Target, a MutT/nudix family protein from Mesobacillus (possibly one domain of it): MNFDTIIEDPLQANVERTIERVAIRAIIMVNNRILLIQSSRGDFKFPGGGLEENESHEECLIREVREETGYIHCIVNDKVGTVTEKKMDEYINNALFQMTSHYYLCDLATDEKQPYNWLGTKLN
Starting binder, a nanobody: QVQLVESGGGLVQPGGSLRLSCAASGIDISTSAAGWYRQAPGKQRELVARSGVRSPNIYADSVKGRFTISRDNDKSTVYLQMNSLKPEDTAVYYCNIVPFNPGKGSNLRSWGQGTQVTVSS

Predicted complex (target, then binder):
């Protein structure tokens, strides 16, 4: 299974600047359930987050899964798709905001977790 | 050092069966993800089947119901049982093992050399 989806608003003005962000997301099965995190707004999303400078997708996923769920034994498997969202930025005039989210199948080697509040918080 | 040795390929008629084996040394496969990939001439390598540690097995749509991935952790071996083989299954089949690598934030991936499967009348 593989997907490559683009979601974009119609462009209404000249684009003078592009703001690019990359996010990496994990699809993890635990006891035949998909592991999700709940945002502060109540929405559920896949564990993951923004790619940092000098970080591979695998490194990002292992870091984000540890920070958001506490699981420390994440195995990053196959990439299964991307979602690219393009819209005009809310704050910077004539700027296109582009978020590309890469999705990977992941597995947990063990149930071992670090303490919940050690590296960060799970979104609520 | 991780070493992977695939075996069990060969020439078979359509409708036939083969069992591929991937013997792994230097690694604990009980905590590793394992998979079989294939590459036909002129095509890109594709996932055939994956056996997770805690996740369910995953199969390419083209092989569901015909192929079964399994493992024997005591023998450090991953298997691919291939039934009802079709000419479209002709490819070099590769074993892939992905062990857990704590603390560094990246996984070390290992590949075998491949075993040829040919399905022809």

Residues are numbered straight along each chain as shown, so the nanobody numbers don't follow an antibody scheme. The structures here are modeled complexes of target and binder, and the outcomes are predictions from them; nothing has been measured.

The modeled site on the target combines E58 and I62 from a helix, two strand stretches (C74 to D78 and L105 to L108), and loop residues M1, M29 to N32, I72, H73 and A109 to D111. It offers greasy patches such as I62, I75 and L108, interspersed with acids: E58, D78, D107 and D111. The starting binder has no reliably placed pose, so at first there are no trustworthy contacts to reason from. Each candidate below is compared with the current lead, which at the outset is the starting binder.

The first candidate carries three mutations: S to Q at position 55 in CDR2, and F to M at 100 and G to N at 105 in CDR3. With all three, the binder is predicted to hold the target less firmly, so the starting binder stays the lead. Q is longer than S, M is flexible and not aromatic, and N adds a polar side chain where G has none. Neither version is placed reliably, so the model can't say which change hurts.

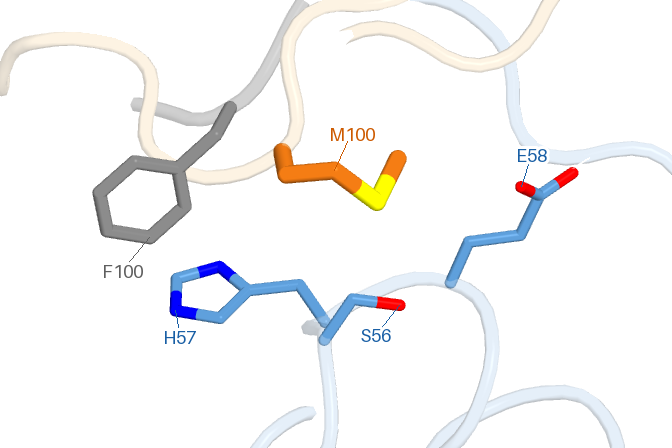
F to M at position 100, with the old side chain gray, the new one orange and target residues S56, H57 and E58 blue; the old binder is laid onto the new pose. Each close-up shows one of several predicted models, with close polar atoms joined by dashes; the text counts only contacts that most of the models share.

Next is V to M at position 98, early in CDR3. For this variant, the predicted binding affinity declines, and the lead is unchanged. Both side chains are hydrophobic, but M is longer and more flexible than the compact, branched V. The extra length may be unwelcome, though without a dependable pose on either side that is only a guess.

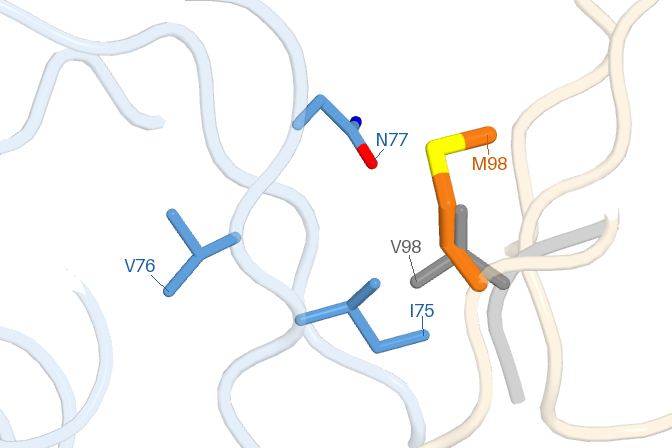
V to M at position 98, drawn with target residues I75, V76 and N77.

Now F to I at position 100, also in CDR3. Taken on its own, this mutation is predicted to disfavor binding, and the lead stays put. I keeps the greasy character but loses the flat aromatic ring, which may be what matters here. Again, no contacts are reliable enough to confirm it.

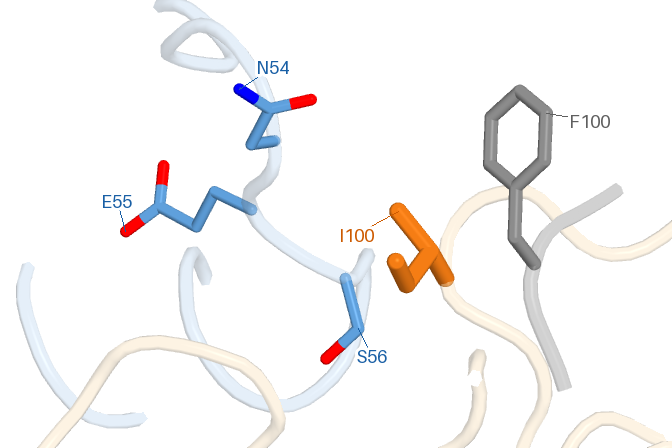
F to I at position 100, with target residues N54, E55 and S56; the old binder is laid onto the new pose.

The same position gets a harsher swap in the next candidate: F to E at 100. The predicted binding outlook is negative, and the lead doesn't change. This mutation trades a large aromatic side chain for a negatively charged one. Since the site has several acids of its own, repulsion is a plausible extra cost, but the uncertain poses leave that open.

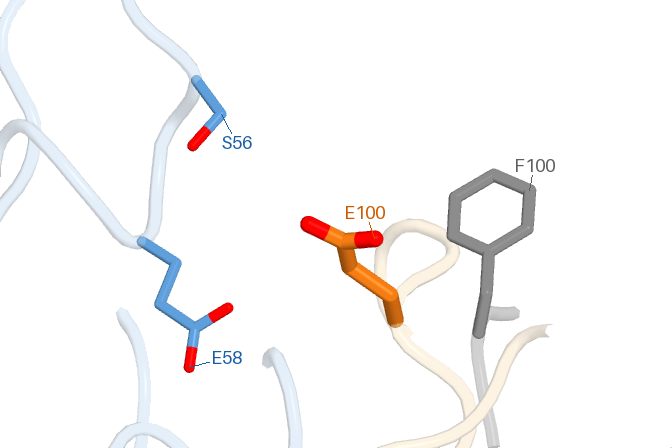
F to E at position 100, with target residues S56 and E58; the old binder is laid onto the new pose.

Moving to the start of CDR2, the next candidate has R to P at position 50. With this mutation, the binder is predicted to hold the target less firmly, and the starting binder remains the lead. P removes a long, positively charged side chain, and an acidic site would be expected to welcome that charge. No trustworthy pose shows what R50 is doing at this stage, so the inference rests on charge alone.

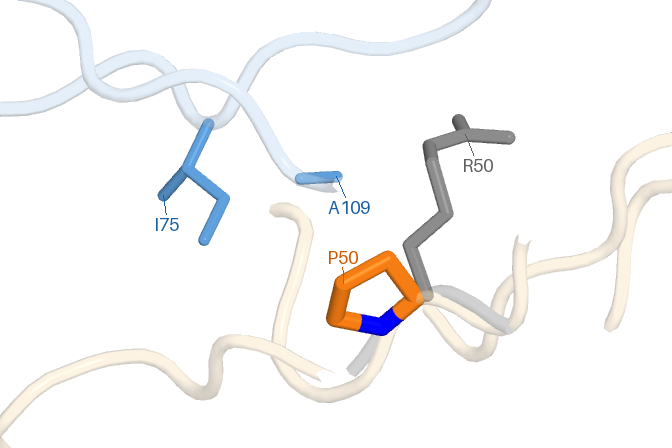
R to P at position 50, with target residues I75 and A109; the old binder is laid onto the new pose.

Back in CDR3, the next candidate has N to D at position 101. For this variant, the predicted binding affinity improves by a wide margin, and it becomes the current lead. The complex now has a pose worth reading, yet D101 itself makes no lasting contact with the target. The swap turns a neutral side chain into a negative one of nearly the same size. The contacts don't explain the gain; an indirect effect within the binder is possible, but the model doesn't show one.

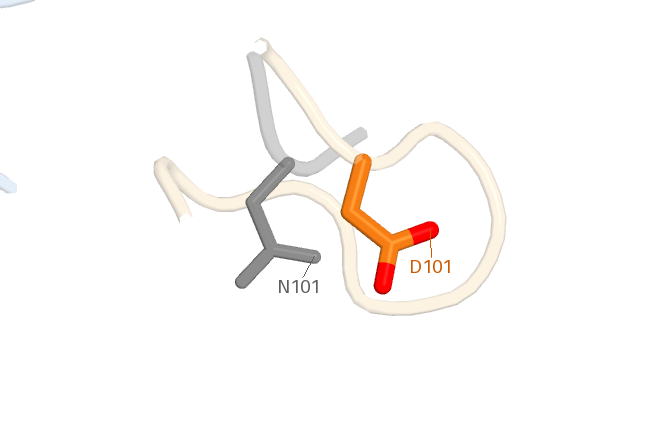
N to D at position 101, with no target residue close enough to be drawn.

With contacts now visible, the next candidate changes three CDR3 residues: V to A at 98, F to Y at 100 and N to L at 107. Taken together, these mutations are predicted to disfavor binding strongly, and the reliable pose disappears. In the lead, V98 rests against the target's I75, and F100 lies against I62, H73 and C74. N107 does more: its backbone hydrogen-bonds to E58, its side chain hydrogen-bonds to the backbone of C74 and V76, and it sits against E58 and I75. L can't replace those side-chain hydrogen bonds, a likely part of the loss, but the three effects can't be separated here.

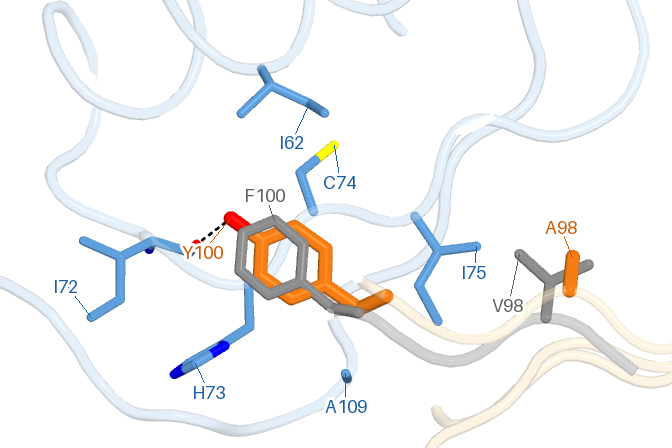
F to Y at position 100 and V to A at position 98, with target residues I62, I72, H73, C74, I75 and A109.

In CDR1, the next candidate has S to E at position 32. The predicted binding outlook is strongly negative, and the lead keeps its place. S32 only grazes the target's I75, so there is little contact to lose. The trouble is more likely what E brings: a larger, charged side chain beside a greasy residue. The variant has no dependable pose to check that against.

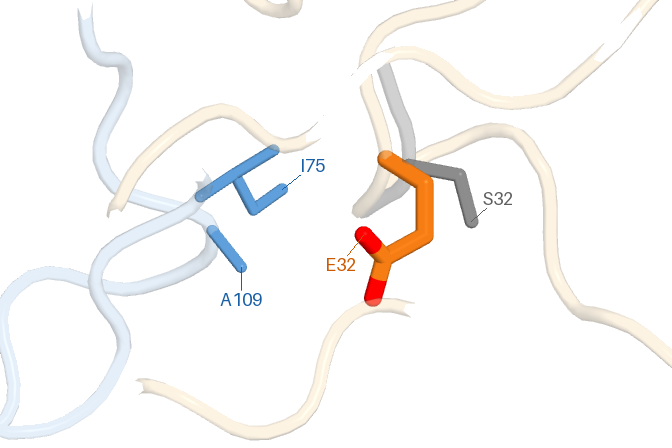
S to E at position 32, with target residues I75 and A109; the variant is laid onto the earlier design's pose.

The next candidate makes a similar swap near the end of CDR2, I to E at position 58. With it, the binder is predicted to hold the target far less firmly, and the lead is unchanged. I58 makes only light contact with the target's L105, but the two are well matched, greasy to greasy. Putting a charge there probably costs more than the small contact suggests. The variant's own pose is unreliable.

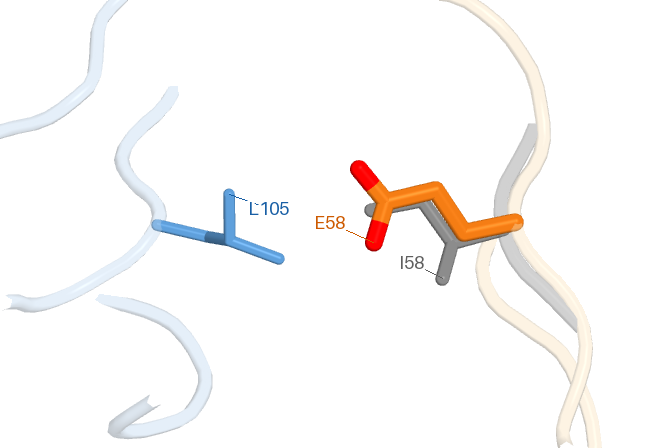
I to E at position 58, with target residue L105; the variant is laid onto the earlier design's pose.

The next candidate changes A to S at position 33 and A to M at 34, both in CDR1, plus R to F at 54 in CDR2. For this variant, the predicted binding affinity improves, and it becomes the current lead. S33 stays against the target's I75 and adds a hydrogen bond to N77, while position 34 makes no lasting contact before or after. R54 gives up a salt bridge with D111 and a side-chain hydrogen bond to the backbone of L108. F54 still lies against L108, T110 and D111, and the backbone bond to D107 survives. The new polar contact at 33 may help, but the gain belongs to the set.

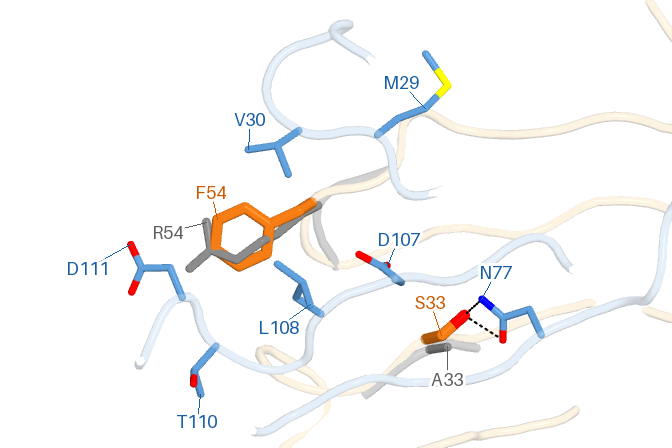
R to F at position 54 and A to S at position 33, with target residues M29, V30, N77, D107, L108, T110 and D111.

Three more mutations come together next: S to N at 32 in CDR1, with R to G at 50 and F to R at 54 in CDR2. Taken together, they are predicted to disfavor binding strongly, so the lead stands. In the lead, R50 forms a salt bridge with the target's D78 and a hydrogen bond to N77. G has no side chain to make either, which is a likely contributor. S32 has only a faint contact with I75, and F54 sits against L108, T110 and D111. Without a reliable new pose, the blame can't be divided.

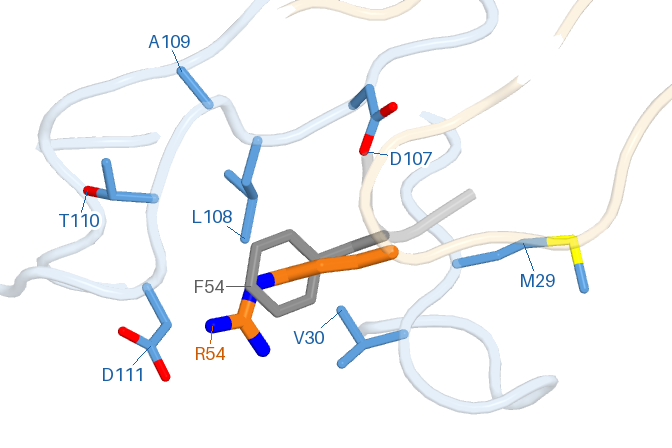
F to R at position 54, with target residues M29, V30, D107, L108, A109, T110 and D111; the variant is laid onto the earlier design's pose.

The next candidate combines S to F at 55 in CDR2 with F to Y at 100 and R to G at 109 in CDR3. The predicted binding outlook is strongly negative, and the lead doesn't move. In the lead, S55 sits snugly against D107 with a backbone hydrogen bond, F100 lies against I62 and H73, and R109 pairs with E58 while its side chain hydrogen-bonds to the backbone of V76. G at 109 removes the charge that answers E58, probably a real loss. The bulk at 55 and the added hydroxyl at 100 may matter too; the trio doesn't say.

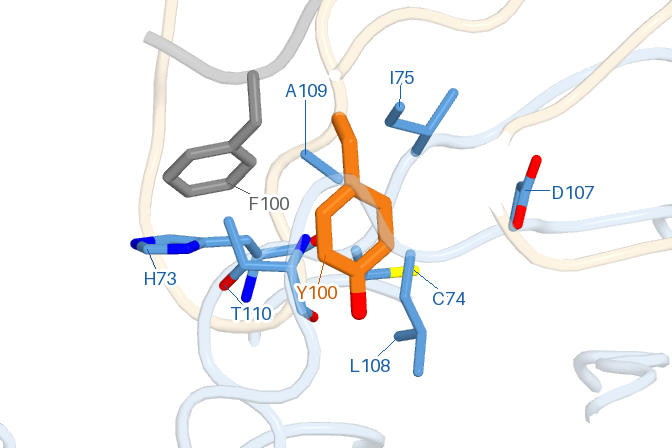
F to Y at position 100, with target residues H73, C74, I75, D107, L108, A109 and T110; the variant is laid onto the earlier design's pose.

Now N to L at position 107 gets a test by itself. With this mutation, the binder is predicted to hold the target less firmly, and the lead remains. N107's hydrogen bonds to E58 and to the backbone of C74 and V76 all vanish, leaving L107 with glancing contacts to E58, I62, C74, I75 and V76. F100 also shifts, trading I62 for A109. The simplest inference is that this spot needs a polar side chain, and L's greasiness doesn't compensate.

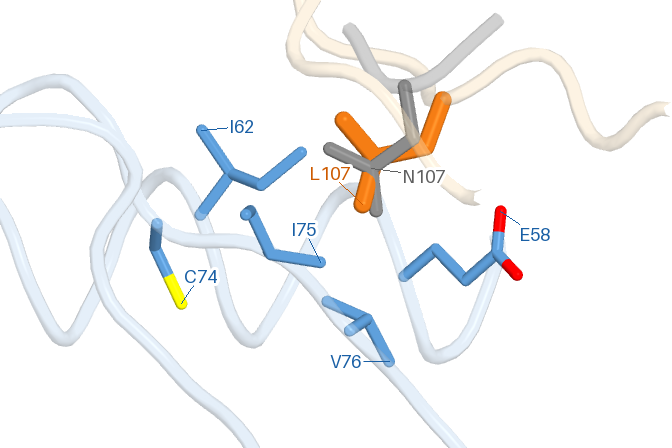
N to L at position 107, with target residues E58, I62, C74, I75 and V76.

The next candidate has F to R at 54 and N to T at 57 in CDR2, plus P to S at 99 in CDR3. For this variant, the predicted binding affinity holds about steady, so the lead is kept. R54 reproduces F54's contacts with D107, L108, T110 and D111, position 57 touches nothing lastingly in either version, and position 99 merely brushes I75 in both. S55 gains hydrogen bonds to D107 and the backbone of C106, while T31 loses A109 and S33 loses I75. These gains and losses may roughly cancel.

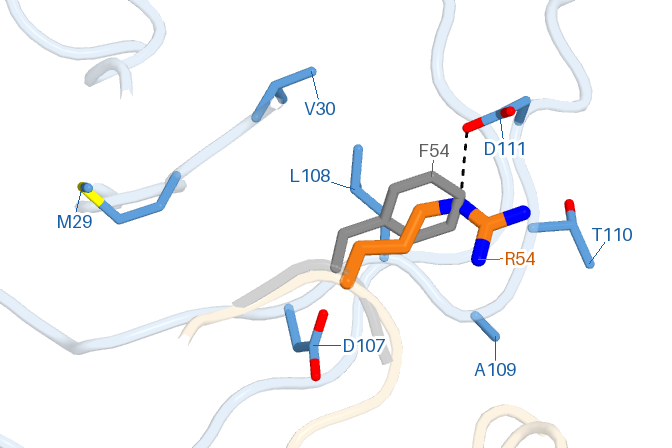
F to R at position 54, with target residues M29, V30, D107, L108, A109, T110 and D111.

In CDR1, the next candidate has T to L at position 31. Taken on its own, this mutation is predicted to disfavor binding strongly, and the lead stays. T31 sits against the target's A109; L31 manages only light touches on A109 and I75. F54 and F100 pick up A109, and S55 gains a hydrogen bond to D107. But F100 loses I62, and N107 loses its hydrogen bonds to E58 and the backbone of C74. The larger L may fit poorly here, at the expense of contacts elsewhere.

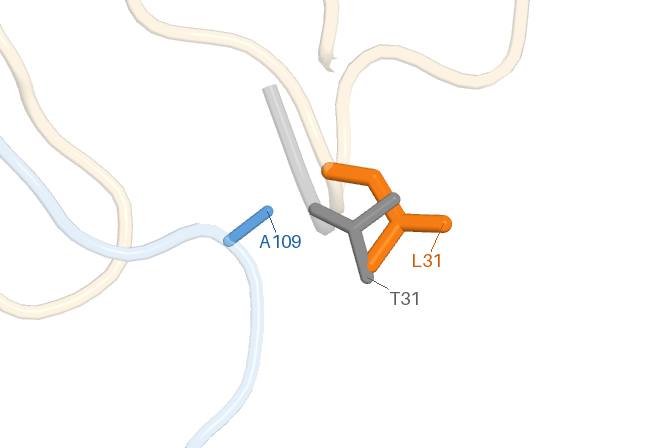
T to L at position 31, with target residue A109.

The next candidate puts a side chain where there was none: G to H at position 52 in CDR2. The predicted binding outlook is negative, and the lead is unchanged. On contacts alone this is surprising. G52 merely grazes D107, whereas H52 lies against it and hydrogen-bonds to N77. S55 gains hydrogen bonds to the backbone of M29 and C106, though it no longer nestles against D107. The contacts don't account for the decline; the added bulk may carry a cost they don't show.

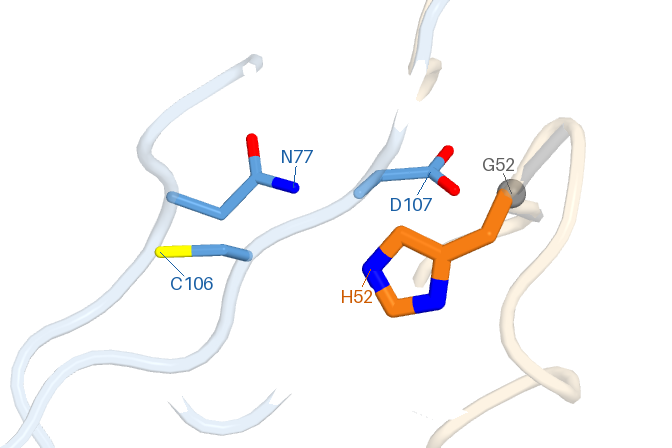
G to H at position 52, with target residues N77, C106 and D107.

The next candidate has P to A at position 99 in CDR3. With this mutation, the binder is predicted to hold the target more firmly, and it becomes the new lead. A99 brushes I75 just as lightly as P99 did. Elsewhere, S55 gains a hydrogen bond to the backbone of C106, while S33 loses its contact with I75 and S55 its contact with D107. That mixed exchange doesn't clearly explain the improvement. A is smaller than P, but whether size is the reason remains open.

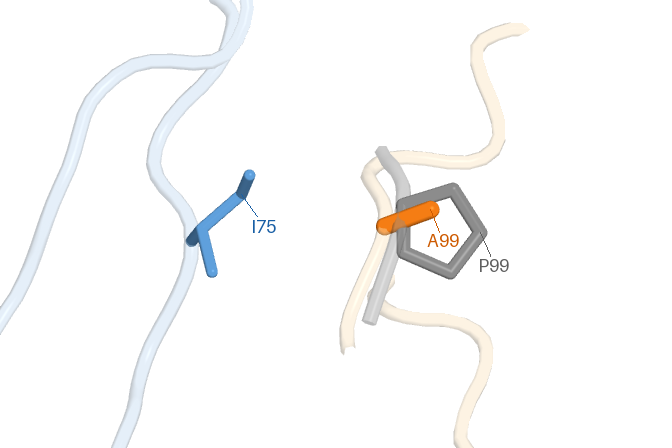
P to A at position 99, with target residue I75.

That last candidate is the best design overall, predicted to bind far better than the starting binder. It carries five mutations: A to S at 33, A to M at 34, R to F at 54, P to A at 99 and N to D at 101.

Final binder: QVQLVESGGGLVQPGGSLRLSCAASGIDISTSSMGWYRQAPGKQRELVARSGVFSPNIYADSVKGRFTISRDNDKSTVYLQMNSLKPEDTAVYYCNIVAFDPGKGSNLRSWGQGTQVTVSS

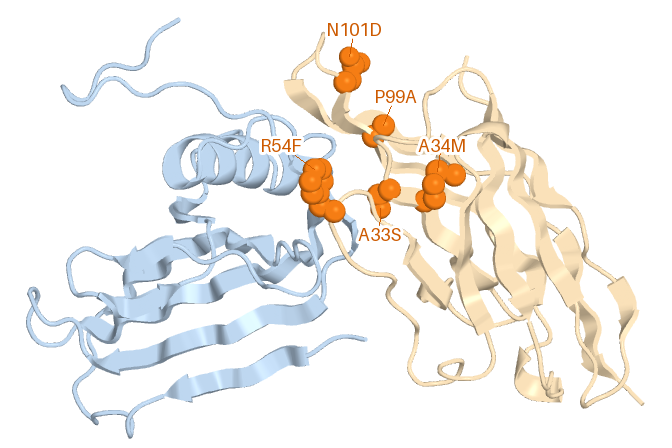
The whole final complex, with the target pale blue, the binder pale orange, and the side chains that differ from the start shown as orange spheres.

So what does this target want from a binder? The predictions favor matching its acids with positive charge. R50 pairs with D78 and also hydrogen-bonds to N77, and R109 pairs with E58. Losing R50 goes badly both alone, as P, and in a group, as G; R109 is tested only within a group, so its case is less certain.

At 107, keep N, whose side chain hydrogen-bonds to the backbone of C74 and V76; L is worse even by itself. At 100, keep F against I62, I72 and H73: I and E each lose alone, while M and Y lose only in company. V98 against I75 and I58 against L105 favor compact, greasy side chains, with M worse at 98 and E much worse at 58.

Small residues suit several spots. T at 31 beats L, G at 52 beats H, and S at 55, which hydrogen-bonds around M29, C106 and D107, is in every lead, though Q and F there are tested only in groups. S33 offers a hydrogen bond to N77, but its benefit is never isolated. Position 54 looks tolerant, since F and R make similar contacts and the trio that restores R comes out about even.

Avoid acids where the binder meets greasy surface, as at 32 and 58. D101 is no exception, since it doesn't lastingly touch the target, yet it brings the largest predicted gain. Together with A99, it is a reminder that a mutation can matter for reasons the contacts don't reveal.